A binder for this site on a UDP-glucuronosyltransferase from Percomorphaceae faces a mixed chemical surface. The target's helices present phenylalanine and leucine, which favor burial away from water, beside serine, histidine, asparagine and arginine, which need polar partners when covered.

The target sequence: MDFTLEFPRPITPNVVLGDLESWVSGEHGFVVFTLGTMVSDLPEETTSVFLEAFRQIPQKVIWRYTGQVPDSFPENVKLMKWVPQNDLLAHPGARAFITHAGSHGLFEGLCHAVPMVMMPFLGDQADNAVRLASRGAGVVLDIFRHHYRGLLQGLNEVINDTR

The starting design, a 78-residue minibinder: SEERRSKLKNALQDMGAKLLFENYEIKSSEEFIKALKDQIKDSYENNPDFKDFSKEEIEEIEKEVIKPFKKVLKIFFP

Folding the sequences together gives this model.
């Protein structure tokens, strides 16, 4: 699917993207993980599930995270309070976008043709997620089902699927 | 200014994304494009942030805002 789009992209000064650019550069690419501005603190159990899944992929993971930083986490995970989401999704290394399926995130993921792992919290987010998954834009997962294998399978499907 | 123009385009694109993903009354790409154009026109008539833009500038901004939606709409309304 070709999502070549032209629209203004808010780009922070290269200091953040410059450091981030060297960190995310690599043959395996990277995953962007944001769940919207309303999700600030995830339960420790949920956070551990995400970290275990991320430990098992070769991609780097940029996670917009404002909660309590865990004592340890995988070397391929970078926790950031602010993420240049649109710029990262436009980057050729972007392999997947984990999103709560809010309108803004869905638009950006579709515009940049980045396959999505959608974890909706609200009814309209869930409806849109199911609709887009049926059209091949990604997969839908339940954030509250706490088994890392489901997330890992969803990530592998969207990253390694050539369909 | 180019900065003000870019902020306006981003705001209108966000409005369009909400219209697309949060409104289930719209049943076709054509209906969506009409609704989006109507909302842009209403914004122009009622929002002082548009005051310093000429008619021609607003028409250009409208085209730029709509263009990415035409491709997204093929996924939404095949």
């Amino acid at each position: 699917m070709d999502f070549t789009l032209e629209f203004p992209r808010p780009i922070t000064p290269n200091v953040v993207l410059g450091d981030l650019e060297s960190w995310v550069s690599g043959e395996h690419g990277f995953v962007v993980f944001t769940l919207g501005t309303m999700v600030s603190d995830l339960p420790e159990e949920t956070t551990s599930v995400f970290l275990e899944a991320f430990r098992q992929i070769p991609q780097k993971v940029i996670w917009r995270y404002t909660g309590q930083v865990p004592d340890s986490f995988p070397e391929n995970v970078k926790l950031m309070k602010w993420v240049p989401q649109n710029d990262l999704l436009a980057h050729p290394g972007a392999r997947a976008f984990i999103t709560h399926a809010g309108s803004h995130g869905l638009f950006e993921g579709l515009c940049h043709a980045v396959p999505m792992v959608m974890m909706p919290f609200l009814g309209d987010q869930a409806d849109n997620a199911v609709r887009l998954a049926s059209r091949g834009a990604g997969v839908v997962l339940d954030i509250f089902r706490h088994h890392y294998r489901g997330l890992l399978q969803g990530l592998n499907e969207v990253i390694n699927d050539t369909r | 200014s180019e900065e003000r123009r870019s902020k306006l385009k981003n705001a209108l694109q966000d409005m369009g994304a909400k219209l697309l993903f949060e409104n289930y009354e719209i049943k076709s790409s054509e209906e969506f494009i009409k609704a989006l154009k109507d909302q842009i026109k209403d914004s122009y008539e009622n929002n002082p942030d548009f005051k310093d833009f000429s008619k021609e500038e607003i028409e250009e901004i409208e085209k730029e805002v709509i263009k990415p939606f035409k491709k997204v709409l093929k996924i939404f309304f095949p």

All structures and binding effects described here are computed, and none is measured in a laboratory.

At the outset, the binder's first helix rests A17 and F21 against the region around target S103 and F107, while its D14 hydrogen-bonds to target H104. The third helix lays P68, F69, V72, I75 and F76 across a surface running from target F107 to R135. Each trial modifies the parent sequence, meaning the best design so far, and every replacement is in the binder.

Given K9R, F69A and F76V in the first trial, binding is expected to stay about the same. The small A69 still meets target F107. V76 gives up the phenylalanine's packing against target R131 and L132 but makes a backbone hydrogen bond to R135, and the binder resettles with its Q13 and L20 against target F107. R9 has no lasting contact. Gains may offset losses, and the starting design remains the parent sequence.

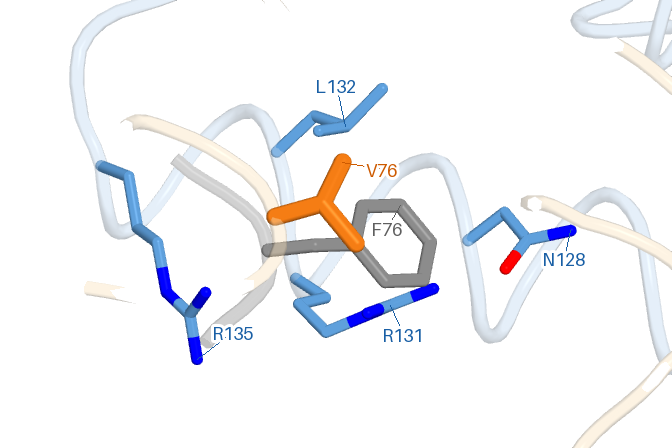
F76V near target N128, R131, L132 and R135, with the old side chain gray, the new one orange and target residues blue. In every panel, a dashed line is a polar contact in that particular model; the text counts only contacts that most of the models share.

The second trial, K18Y, F21P and K71T, is predicted to underperform the parent sequence by a wide margin. Binder F21 had nestled among target S103, L106, F107, L110 and N128, K71 had hydrogen-bonded to the backbone of target T4, and K18 had only grazed the surface. The variant cannot be placed reliably. Proline removes the ring and tends to break helices, a plausible cause that this combination cannot isolate.

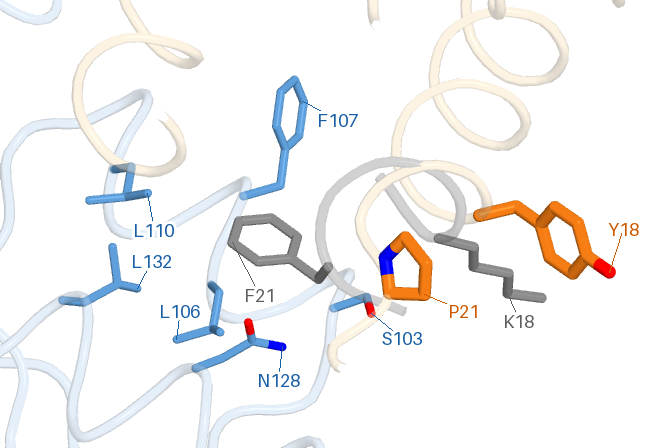
F21P and K18Y, overlaid on the earlier complex, near target S103, L106, F107 and N128.

With Y24L, F69A and K71F present, the binder's modelled hold loosens. The replacements remove side chains that hydrogen-bond to the target backbone, Y24 at D124 and K71 at T4, along with the F69 ring against target F107. No dependable bound arrangement emerges, so blaming the lost polar groups is only an inference.

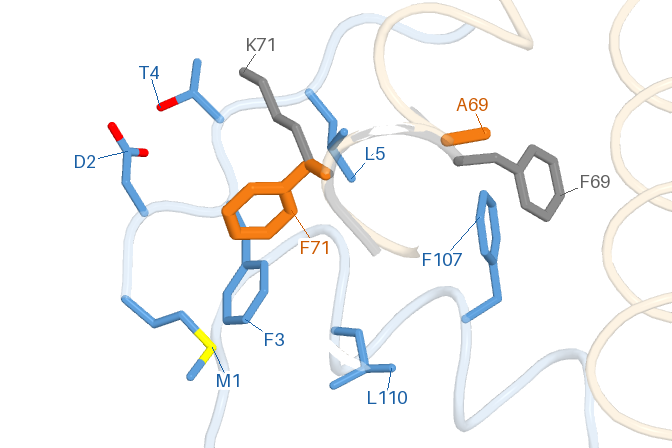
K71F and F69A, overlaid on the earlier complex, near target T4, L5 and F107.

Following D14W, F21V and F77E, predicted affinity decreases sharply. The aspartate that bonded to target H104 is gone, as is the broadly contacting F21 ring, whereas F77 had merely brushed target R131. Where this variant sits is uncertain. The first two losses look the likelier causes, but their shares are unknown.

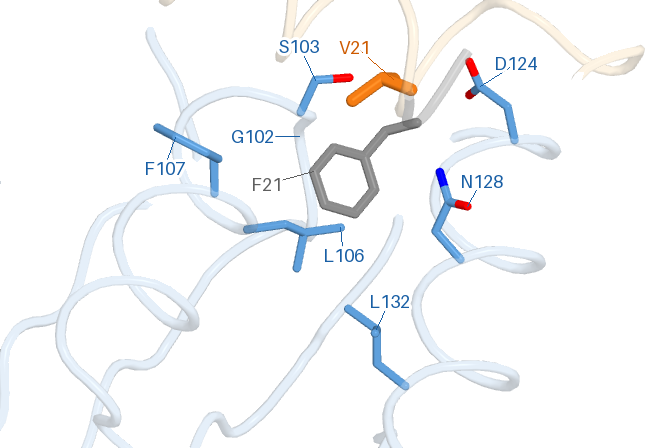
F21V, overlaid on the earlier complex, near target S103, L106, F107 and N128.

Given N10G, A11G and A17L, the model expects improved binding. Binder positions 10 and 11 make no persistent contact before or after. A17 lay against target S103 and F107, while L17 meets H104 and F107 as the binder moves and its F21 leaves F107. A larger nonpolar side chain plausibly covers those rings better, though the glycines may contribute. All three replacements enter the parent sequence.

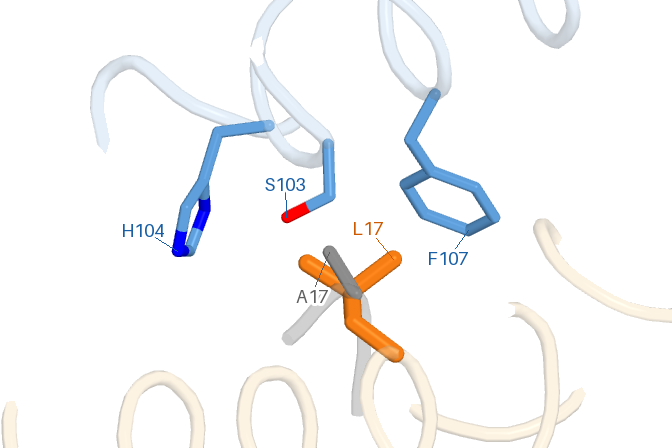
A17L beside target S103, H104 and F107.

The sixth trial, F77Y, outperforms the parent sequence in the prediction and is carried forward. Tyrosine adds a hydroxyl to a ring in the binder's terminal loop. Both residues only skim target R135, so the contacts do not explain the gain.

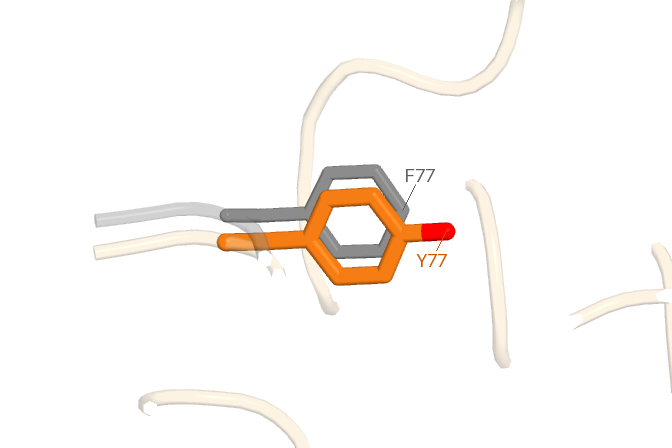
F77Y, with no target residue close enough to draw.

Provided L17K is present, the binder's computed hold loosens greatly. Lysine still lies against target F107 but loses leucine's packing with H104. The binder repositions, gaining contacts with target R131 and losing those with target F7. As a lone replacement, this shows that position 17 matters, probably because a charged group is costly to shelter beside these rings.

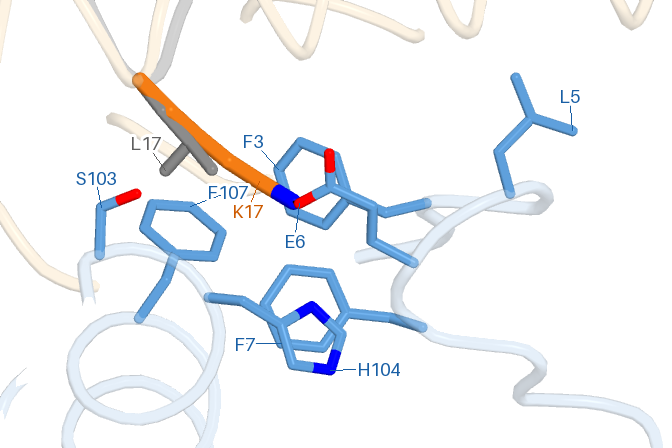
L17K with target F7, S103, H104 and F107.

Predicted affinity following I75Y increases relative to the parent sequence. On the third helix, tyrosine keeps isoleucine's contacts with target L110 and R135 and extends to A137 in a target loop. The binder adjusts, shedding this position's backbone hydrogen bond to R135 and some packing elsewhere with target F7 and F107. The ring's longer reach seems to outweigh those losses, and Y75 is kept.

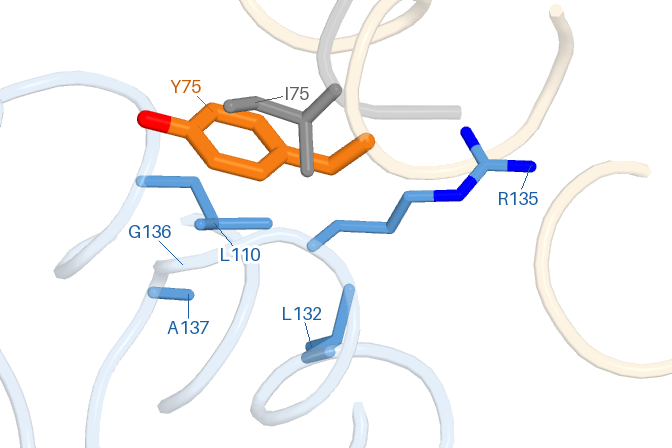
I75Y among target L110, R135, G136 and A137.

Given L17V, F69Q and K71F, binding is expected to diminish. V17 touches target S103 and F107 but no longer H104, and Q69 sets a polar amide against F107 where a ring had been. F71 firms up a marginal contact with target C111, and binder L20 regains F107. Poorer nonpolar cover from position 17 or 69 could be responsible.

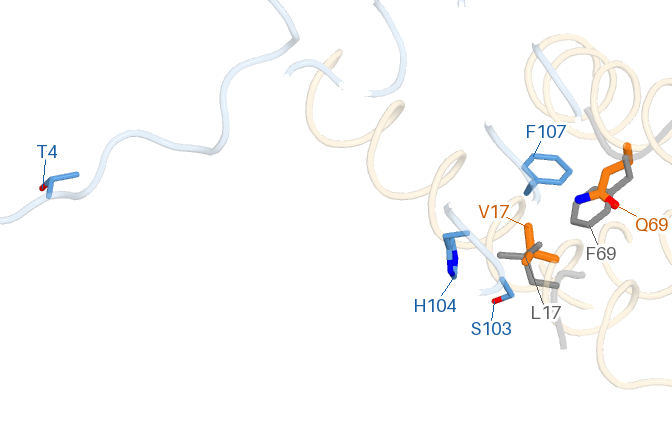
L17V and F69Q near target S103, H104 and F107.

The tenth trial, F21N, falls far below the parent sequence in predicted binding. Phenylalanine presses against target S103, L106 and N128, whereas asparagine only grazes S103, N128 and R131 from a displaced binder. This isolates position 21 and suggests a need for a large nonpolar side chain, consistent with the earlier proline and valine variants.

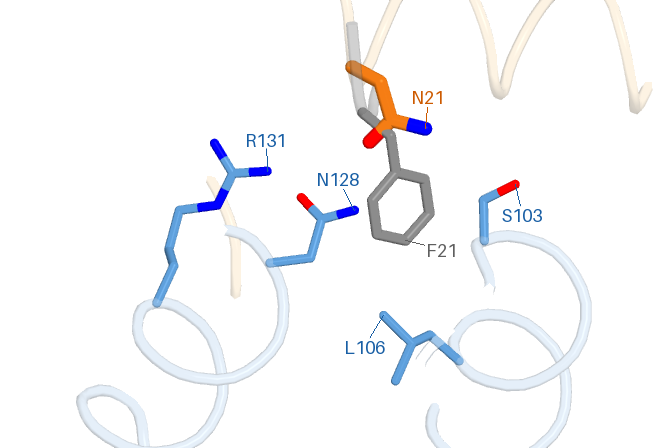
F21N with target S103, L106, N128 and R131.

With K7R in place, the modelled hold is essentially unchanged. This first-helix lysine has no stable partner, and arginine just reaches target F7, apparently too lightly to matter. The parent sequence keeps K7.

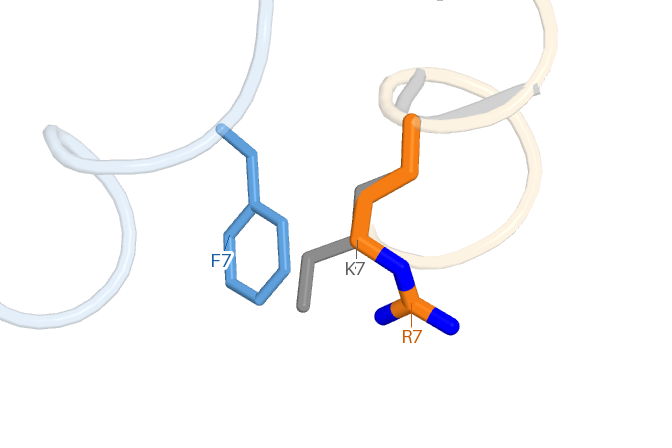
K7R near target F7, with the old binder overlaid on the new complex.

After L17Q, E22G and P68K, computed affinity decreases. Q17 retains target F107 but loses H104, and K68 only brushes target F107 and C111 where proline had sat against F107. Position 22 has no regular contact in either design. Polar side chains replacing nonpolar ones around F107 offer a likely explanation, although glycine could also weaken the first helix.

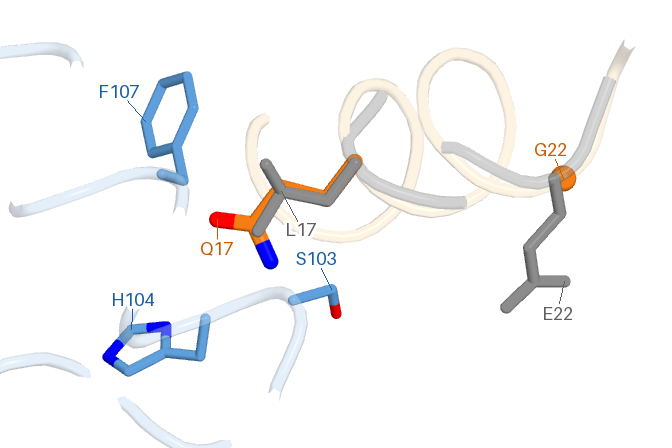
L17Q and E22G near target S103, H104 and F107, with the old binder overlaid on the new complex.

Given D14E, the model expects roughly unaltered binding. Glutamate is a methylene longer but offers the same carboxylate, and the hydrogen bond to target H104 survives. The position appears to tolerate the extra length, and the parent sequence stays as it is.

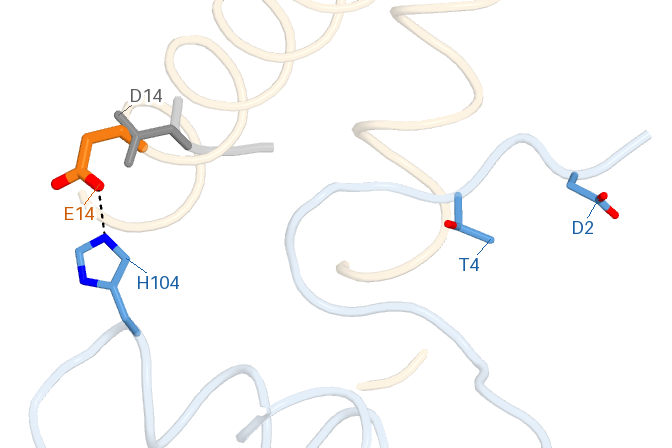
D14E with target D2, T4 and H104.

The fourteenth trial, D14H, is predicted to underperform the parent sequence. Histidine drops the hydrogen bond to target H104 and leans against target P8 instead. Read alongside the glutamate result, this suggests that an acidic partner for H104 is worth more than that packing.

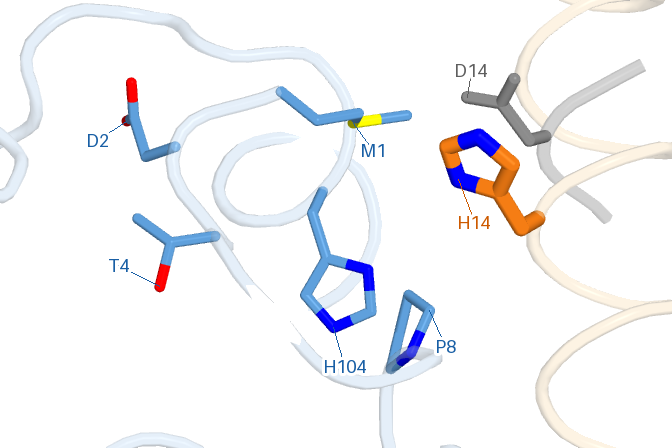
D14H with target D2, T4, P8 and H104.

Provided D49N is present, the predicted hold stays about level. The replacement removes a charge from a binder loop, where neither side chain engages the target in any sustained way. It is not carried forward.

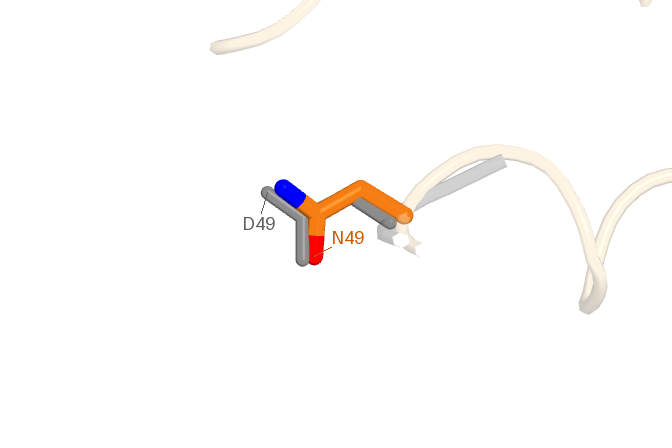
D49N, with no target residue near enough to show.

Following L17Y, Y75W and F76I, modelled affinity decreases steeply. Y17 and W75 keep their predecessors' target neighbors. I76 still meets target R131 but loses L110, L132 and the backbone hydrogen bond to R131, and new contacts from binder F21 and K71 do not make up the difference. Losing the F76 ring may contribute, yet valine there was tolerated in the first trial's different setting, so the bulkier rings at 17 and 75 are also suspects.

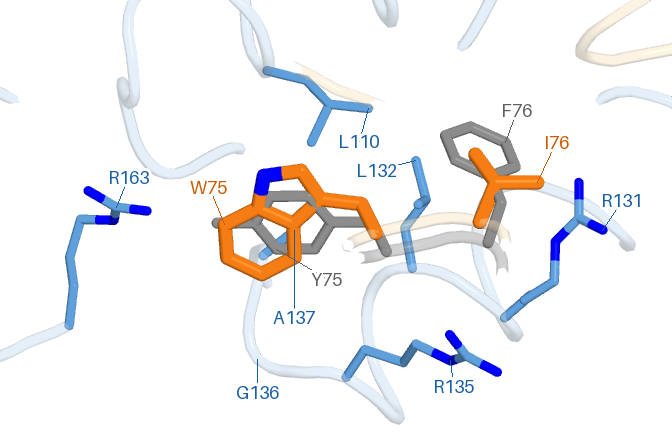
Y75W and F76I among target L110, R131, L132, R135 and A137.

Given D38S, expected binding is much the same. The binder sits somewhat differently, but this second-helix position forms no lasting target contact as either aspartate or serine. The parent sequence is retained.

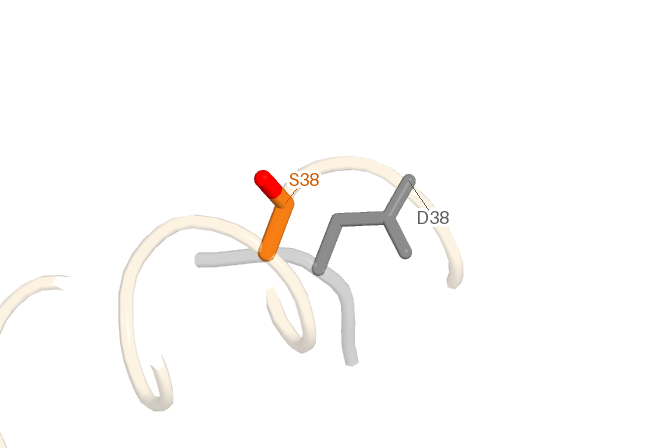
D38S, with no target residue within drawing range.

The best design overall carries N10G, A11G, A17L, I75Y and F77Y. It is predicted to bind far better than the starting design, with a confidently modelled interface.

Its sequence: SEERRSKLKGGLQDMGLKLLFENYEIKSSEEFIKALKDQIKDSYENNPDFKDFSKEEIEEIEKEVIKPFKKVLKYFYP

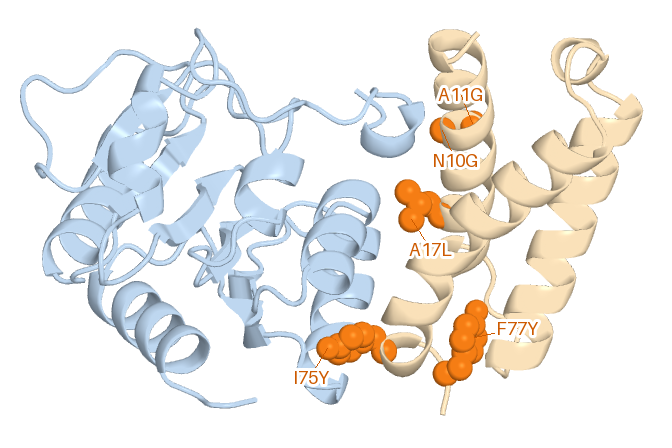
The whole final complex, with the target pale blue, the binder pale orange and side chains that differ from the start as orange spheres.

For this target, the predictions favor well-fitted nonpolar side chains on two binder helices, edged by hydrogen bonds. On the first helix, that means an acidic residue at 14 for target H104, leucine at 17 against H104 and F107, and phenylalanine at 21 against S103, L106 and N128. On the third helix, they favor tyrosine at 75, spanning target L110, R135 and A137. The best design also keeps binder P68, F69 and V72 around target F107, and binder F76 against target L110, R131 and L132, though none of these is tested alone. Tyrosine is preferred at 77, for unclear reasons.

The predictions argue most directly against lysine at 17, asparagine at 21 and histidine at 14. Less certainly, because the evidence comes from combinations, they disfavor proline or valine at 21, polar replacements around target F107, and bulkier rings at 17 and 75. The replacements tried at the outlying positions 7, 38 and 49 offer no predicted gain.